# Side-chain changes in a minibinder against an Excalibur calcium-binding domain-containing protein

The target was the Excalibur calcium-binding domain-containing protein of *Agrobacterium vitis*, possibly a single domain of it.

Target sequence: MALYFTALTMLPLVSCANVPASEHITAANMVETIPTETLWSMLSAASSDFEMRPVEAELVSRGSMVNGTEYVGRRTASSVGTRMFARAPNQPSGLNCSNFASPAAAQRYFLLAGGPTRDVDGLDRDGDGFACEFGNVIRQNSLRFSANSSKRKTHAEVEPSGCYVGPRGGTYTITASGRKNYGGC

Starting binder sequence: QDVLDRLIELAEKYPSNSKEFKRHKKYLKKYRKKFKKDGGFSNFSPKEKKEAIAALLFFIFKAPRYLRKNQ

Structure prediction before any mutation:
Amino acid sequence: MALYFTALTMLPLVSCANVPASEHITAANMVETIPTETLWSMLSAASSDFEMRPVEAELVSRGSMVNGTEYVGRRTASSVGTRMFARAPNQPSGLNCSNFASPAAAQRYFLLAGGPTRDVDGLDRDGDGFACEFGNVIRQNSLRFSANSSKRKTHAEVEPSGCYVGPRGGTYTITASGRKNYGGC
Amino acid sequence: QDVLDRLIELAEKYPSNSKEFKRHKKYLKKYRKKFKKDGGFSNFSPKEKKEAIAALLFFIFKAPRYLRKNQ
């Protein structure tokens, strides 16, 4: 159906037209100063990925993954892995994903540097707007709470088991030391 | 500085004739005093909270496009 190609091309065009890098920087800076309870209210009322990205990055960096029926990734997980932003073929590689203490730290830095419109360090190579492993954090948190809304797991079964998908489709967990464990899923 | 004070300064420095800009500026000013007094939204009615949050979202994310002069 030719209409689906037209819809896909219109979506990226709208995104490119509306948000300069300076606006991502300003938004990320302002979000840092907002109390956690207020960030949750803002996330629930947000109407675009532009609004949700810096709020979710800040909430995760504070360890706040759920508030009532709202949770990190509820509306943004569907964007993980979807190319929405063009990347330069010769983009220099600045900071590495391993330079950050957490995926949320990488995402906050990425936004404060003008991401997703700019990716000065090559932290979002697939162009989905999520730096490094932050997209996996978003997707795993959404899976955790979408499953809980339909069927609740027993407390005895619930260990922290963020199950992630690697670049070749293999699944892994992240150990207490922060290393990948491909045997844990 | 309090993010509400920073947003009010922005709104005063770069005014717009947009009805949406003026409406959210009114919300921001109306609820700054209550928000600072209460230390949050716990004493806001559902309507007051909705209006206050709408103003925060508008000035953090949407106002810059109303302040840019080139369309």

All structures and binding outcomes described here were computed, and none was checked by experiment.

## The third helix of the binder

The first mutant combined I53V and L57M in the binder's third helix, and computed binding stayed about level with the starting design. Valine at 53 kept the isoleucine's contacts with target S41 and M42. Methionine at 57 still lay against target M42 but exchanged A45 for A46 and E51, while binder F61 also reached M42. Both changes preserved nonpolar character, which probably suited the methionine and alanines of this surface. Neither was kept.

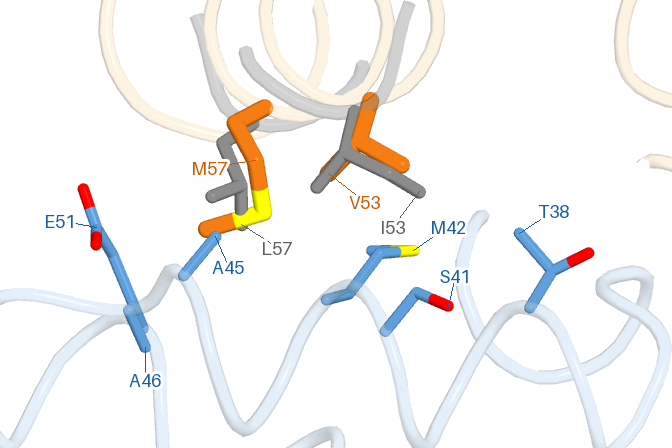
Binder changes I53V and L57M near target S41, M42, A45, A46 and E51, with old side chains in gray, new ones in orange and target residues in blue. In every panel, a dashed line is a polar contact in that particular model; the text goes by what most predictions agree on, which may be fewer bonds.

With F61L, predicted affinity was far lower. The binder's phenylalanine had rested among target A27, F50, E51 and P54, whereas the leucine mutant could not be placed reliably on the target. Leucine is hydrophobic but smaller and lacks a flat ring, so nonpolar character alone appeared insufficient beside the target's phenylalanine and proline rings. F61 was retained.

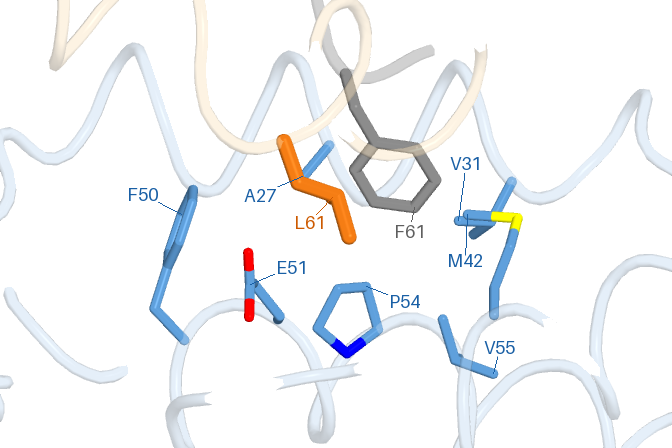
F61L shown with target A27, F50, E51 and P54.

R68F left the modelled interface about as good as before. The arginine had touched target P20 and formed a salt bridge with E23; phenylalanine made no lasting contact, and binder P64 also lost touch with E23. Binder R65, however, took up a salt bridge with that glutamate, which may have compensated. The change was not adopted.

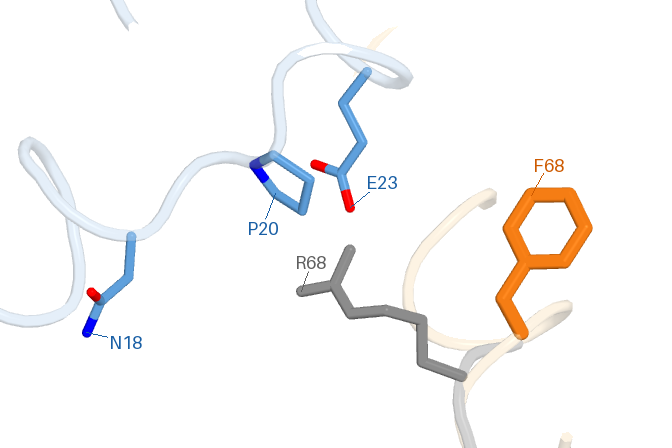
R68F shown with target N18, P20 and E23.

Pairing F61M with R68Y sent computed binding sharply down. No dependable pose remained to replace the contacts of F61 around target F50 and P54, or those of R68 with P20 and E23. Since an aromatic residue at 68 had just been tolerated, the flexible methionine standing in for a rigid ring was the likelier cause, although it was not tested alone. The starting design remained the best so far.

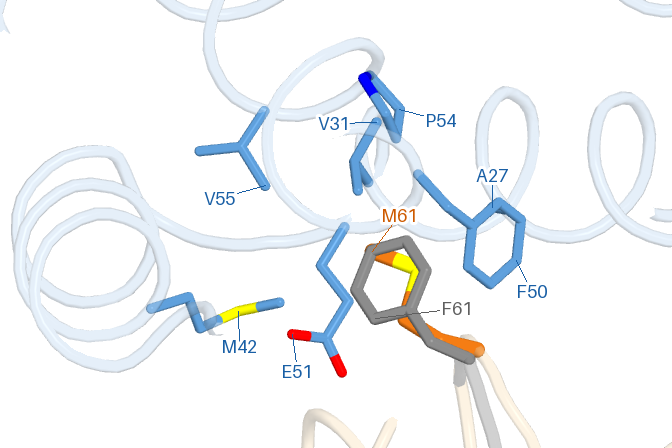
The F61M change of this mutant, with target A27, F50, E51 and P54.

## The surface from target M30 to A46

V3I, in the binder's first helix, was predicted to boost binding. Valine had touched only target I34, while isoleucine kept that contact and extended to M30. The extra carbon presumably let a branched side chain cover more of this hydrophobic patch. The mutant became the best design so far, and I3 was carried forward.

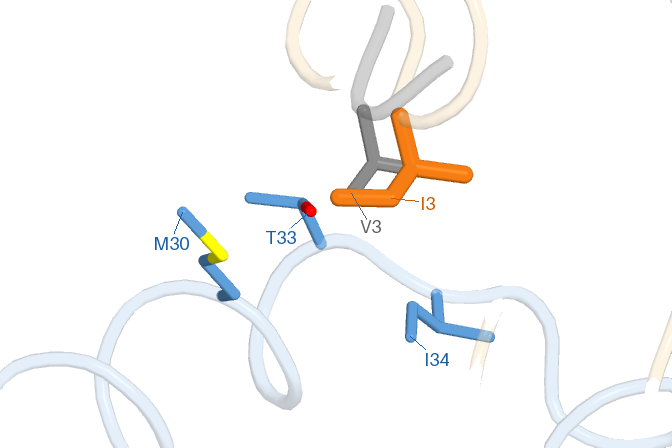
V3I shown with target M30, T33 and I34.

The modelled interface deteriorated with F41Y, a change in a binder loop. Phenylalanine had packed against target T38, whereas tyrosine lay against E37 and hydrogen-bonded to S41. At the same time, binder K49 lost its own hydrogen bond to that serine. The added hydroxyl thus seemed to trade one polar contact for another while drawing the ring away from T38, and the change was dropped.

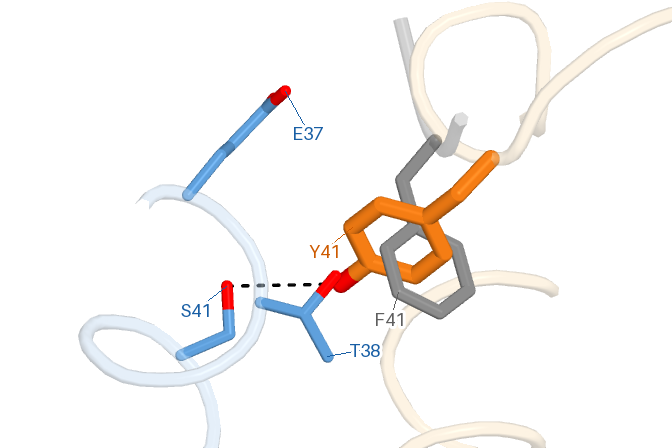
F41Y shown with target E37, T38 and S41.

The mutant carrying L57I and I60V scored neither clearly above nor below the best design so far. Each new side chain kept its predecessor's partners: target M42 and A45 for position 57, and A27 and M30 for position 60. Elsewhere in the binder, R6 gained contact with target T33 and R65 paired with E23, but I3 lost M30. These hydrophobic sites appeared to accept modest differences in aliphatic shape. Neither change was taken forward.

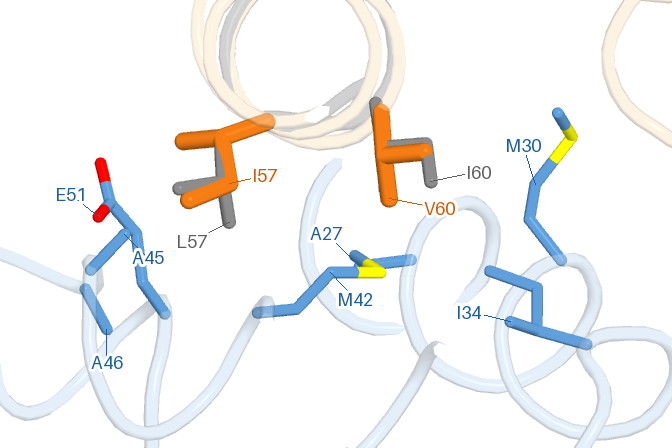
L57I and I60V shown with target A27, M30, M42 and A45.

Computed binding went up when F35Y, in the binder's second helix, was combined with S42K in the adjoining loop. F35 had only grazed target T38, and tyrosine made similarly faint contact with P35 and T38. Neither serine nor lysine at binder position 42 engaged the target steadily. Binder R6 gained contact with target T33, while I3 lost M30. These small shifts did not explain the gain, and neither change could be credited separately. Both entered the best design so far.

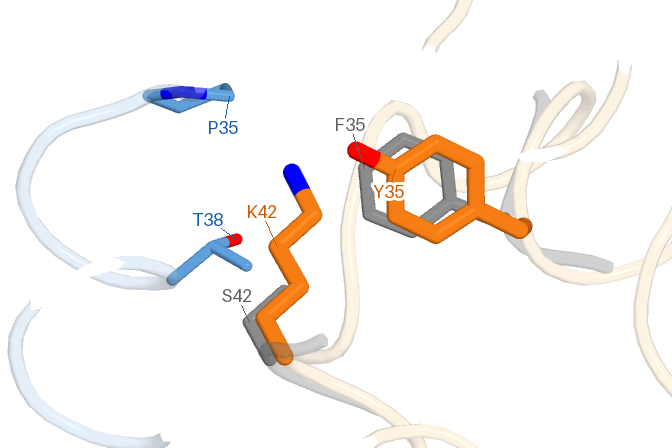
F35Y and S42K shown with target P35 and T38.

## The central face around target S41, M42 and F50

L57Y was predicted to diminish binding greatly. Leucine had sat against target M42 and A45, but with tyrosine no trustworthy complex emerged. Methionine and isoleucine had both been accommodated here in paired changes, which suggested room for an aliphatic chain but not for a bulky ring with a polar tip. L57 stayed.

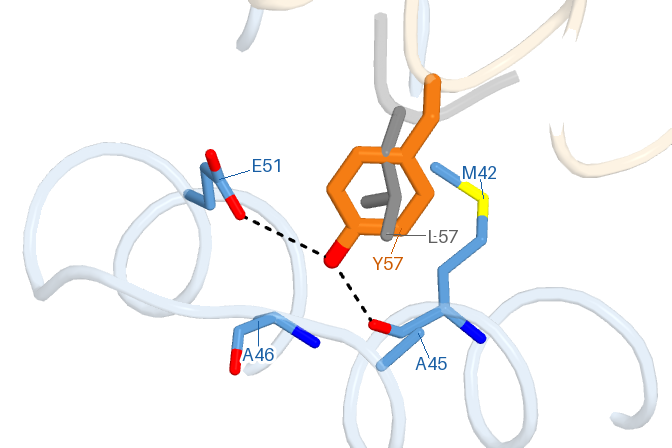
L57Y shown with target M42, A45, A46 and E51.

Together, K49Y and F61H scored far below the best design so far. Binder K49 had donated a hydrogen bond to target S41, and F61 had occupied the site formed by A27, F50, E51 and P54. The mutant had no reliable pose, so its replacement contacts could not be read, nor could this pair alone show which change was responsible. Both were discarded.

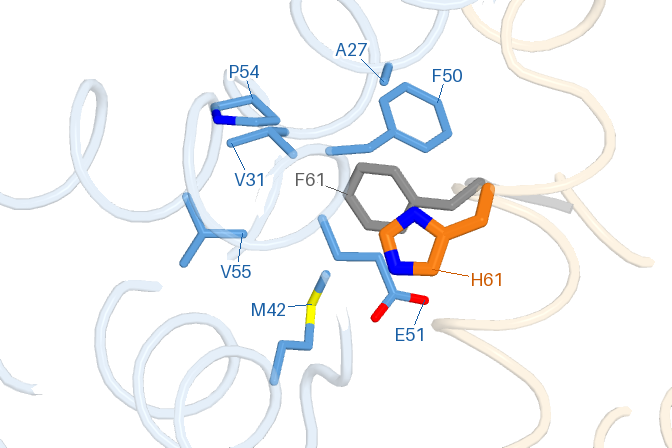
F61H with target A27, F50, E51 and P54, the mutant being superimposed on the earlier design's pose.

F61H on its own also made predicted affinity much lower. The packing around target F50 and P54 again gave way to an uncertain placement, so the histidine was enough to account for the preceding loss, leaving the effect of K49Y unknown. Histidine is flat and aromatic, but smaller and more polar than phenylalanine. Taken with the leucine and methionine mutants, this implied that the site favored a ring that was both large and nonpolar. F61 was kept.

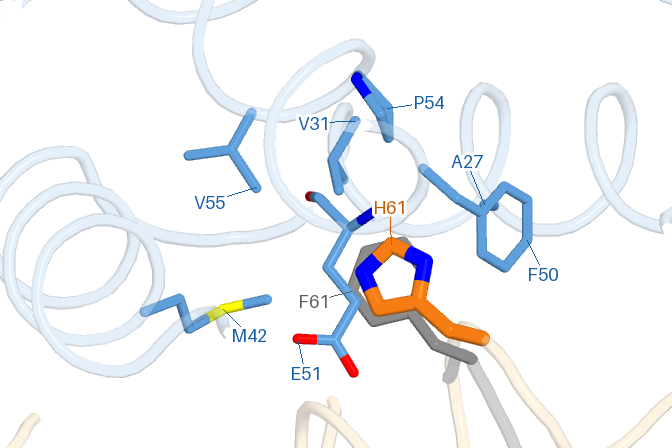
The single change F61H, with target A27, F50, E51 and P54.

The modelled interface improved when I53V and I60V were made together. Position 53 kept target S41 but released M42, while position 60 kept M30 and exchanged A27 for M42. Binder Y35 now hydrogen-bonded to target T38, and binder F41 packed against target S41. Shortening these side chains may have let the binder settle differently, bringing the tyrosine hydroxyl within reach of the threonine. Each change had earlier belonged to a neutral pair, so the benefit probably depended on context. This mutant became the best design so far.

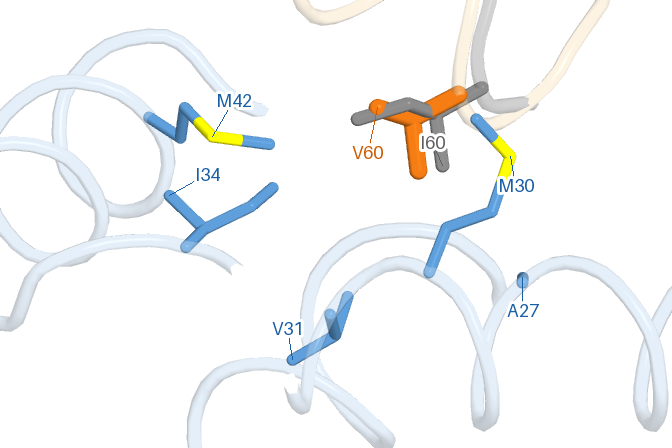
The I60V change of this mutant, with target A27, M30, I34 and M42.

## Contacts near target T38 and M30

Computed binding went down with F41I and Y66V. Isoleucine at binder position 41 touched target T38 instead of S41, and position 66 had no steady partner before or after. Binder V53, V60 and P64 gained contact with target M42, A27 and E23, respectively. However, the hydrogen bonds from binder R6 to target T33 and from Y35 to T38 disappeared, as did the packing of R65 against E23. The added packing apparently did not offset these losses, and the pair was rejected.

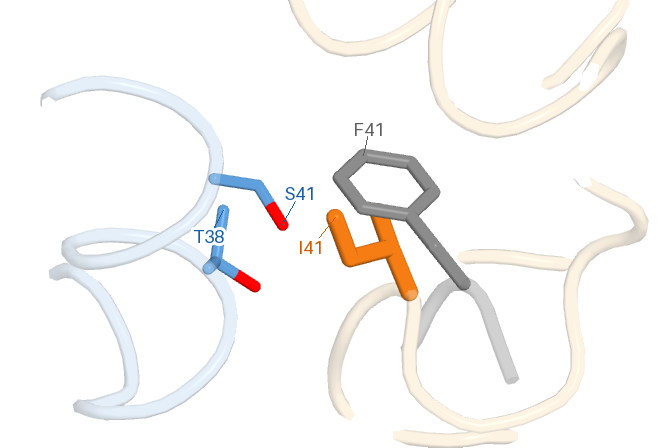
The F41I change of the double mutant, with target T38 and S41.

Alone, F41I scored far below the best design so far. Isoleucine again shifted from target S41 to T38, binder V53 and V60 regained M42 and A27, and the hydrogen bond between binder Y35 and target T38 was lost. The phenyl ring may therefore have supported an arrangement that a branched chain could not maintain. The contacts did not reveal why the loss had been smaller alongside Y66V. F41 was retained.

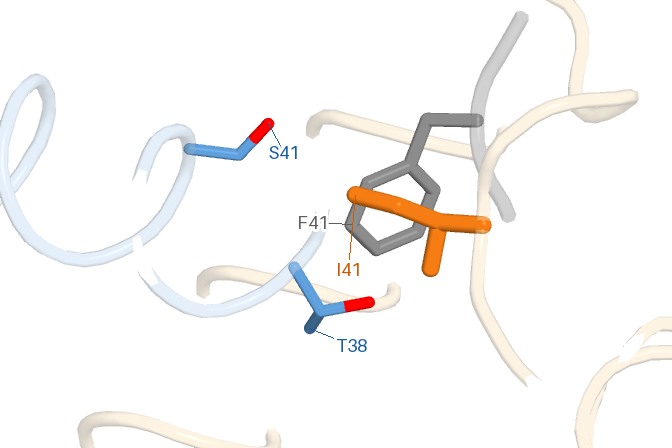
The single change F41I, with target T38 and S41.

Predicted affinity was much lower for the mutant bearing Y35H and V53W. Binder Y35 had hydrogen-bonded to target T38 and V53 had packed against S41, but the mutant yielded no credible bound arrangement. Tryptophan may have crowded a site that had accepted valine and isoleucine, and the shorter histidine may have failed to reach T38. The two effects could not be separated, and neither change was kept.

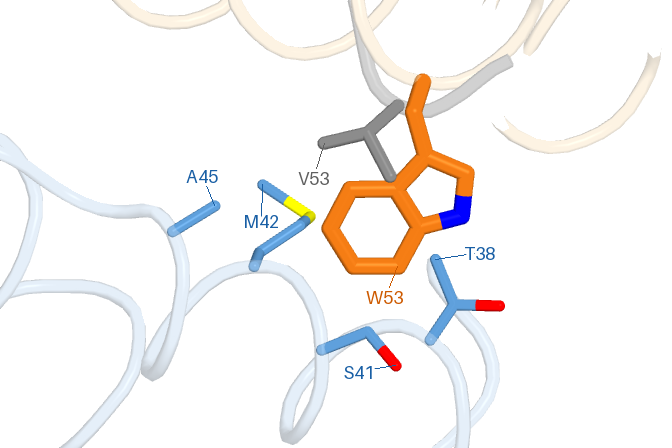
The V53W change of this mutant, with target T38, S41, M42 and A45.

The reversion V60I made little difference to computed binding. Isoleucine preserved the valine's contacts with target M30 and M42 and added A27, so broader contact did not in itself bring an advantage. This suggested that I53V had contributed more than I60V to their joint gain. V60 remained in place.

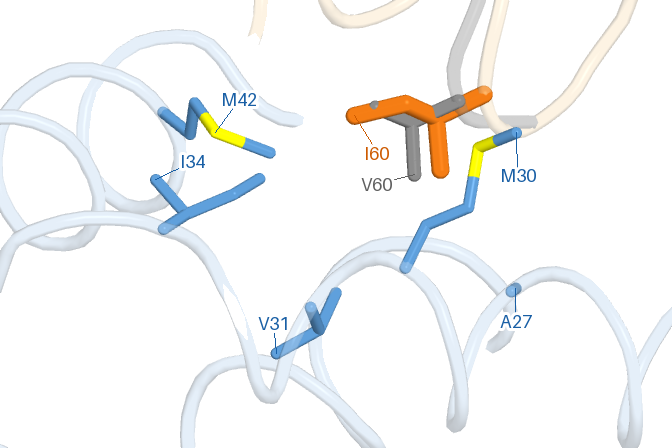
V60I shown with target A27, M30 and M42.

## The interface as a whole

The best design overall carried V3I, F35Y, S42K, I53V and I60V. It scored far above the starting design in computed binding, and its interface was modelled with confidence.

Final binder sequence: QDILDRLIELAEKYPSNSKEFKRHKKYLKKYRKKYKKDGGFKNFSPKEKKEAVAALLFFVFKAPRYLRKNQ

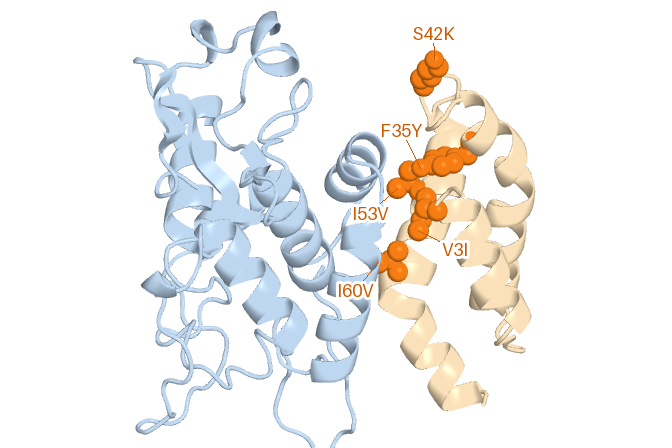
The final complex, with the target in pale blue, the binder in pale orange and the side chains that differ from the start as orange spheres.

The predictions favored a hydrophobic core built around the binder's third helix. Its clearest requirement was phenylalanine at 61, against target A27, F50, E51 and P54. Beside it, a medium-sized aliphatic residue suited position 57, against M42 and A45, and either valine or isoleucine suited position 60, against M30 and M42. Binder L56 and L7, which were never varied, added packing on target M42 and M30, respectively. Isoleucine was preferred to valine at binder position 3, near target I34.

Around target T38 and S41, the models favored phenylalanine at binder position 41 and a small aliphatic residue at 53. Tyrosine at 35 supplied a hydrogen bond to T38, although its benefit was never separated from that of K42. Arginines provided further polar contacts: binder R6 hydrogen-bonded to target T33, and R65 and R68 formed salt bridges with E23, where R68 had appeared dispensable when R65 took over.

The predictions argued against smaller, flexible or polar replacements for binder F61, tyrosine at 57, tyrosine or isoleucine at 41, and tryptophan at 53 combined with histidine at 35. Wherever the fit was already close, they favored side chains that matched the available space over added bulk.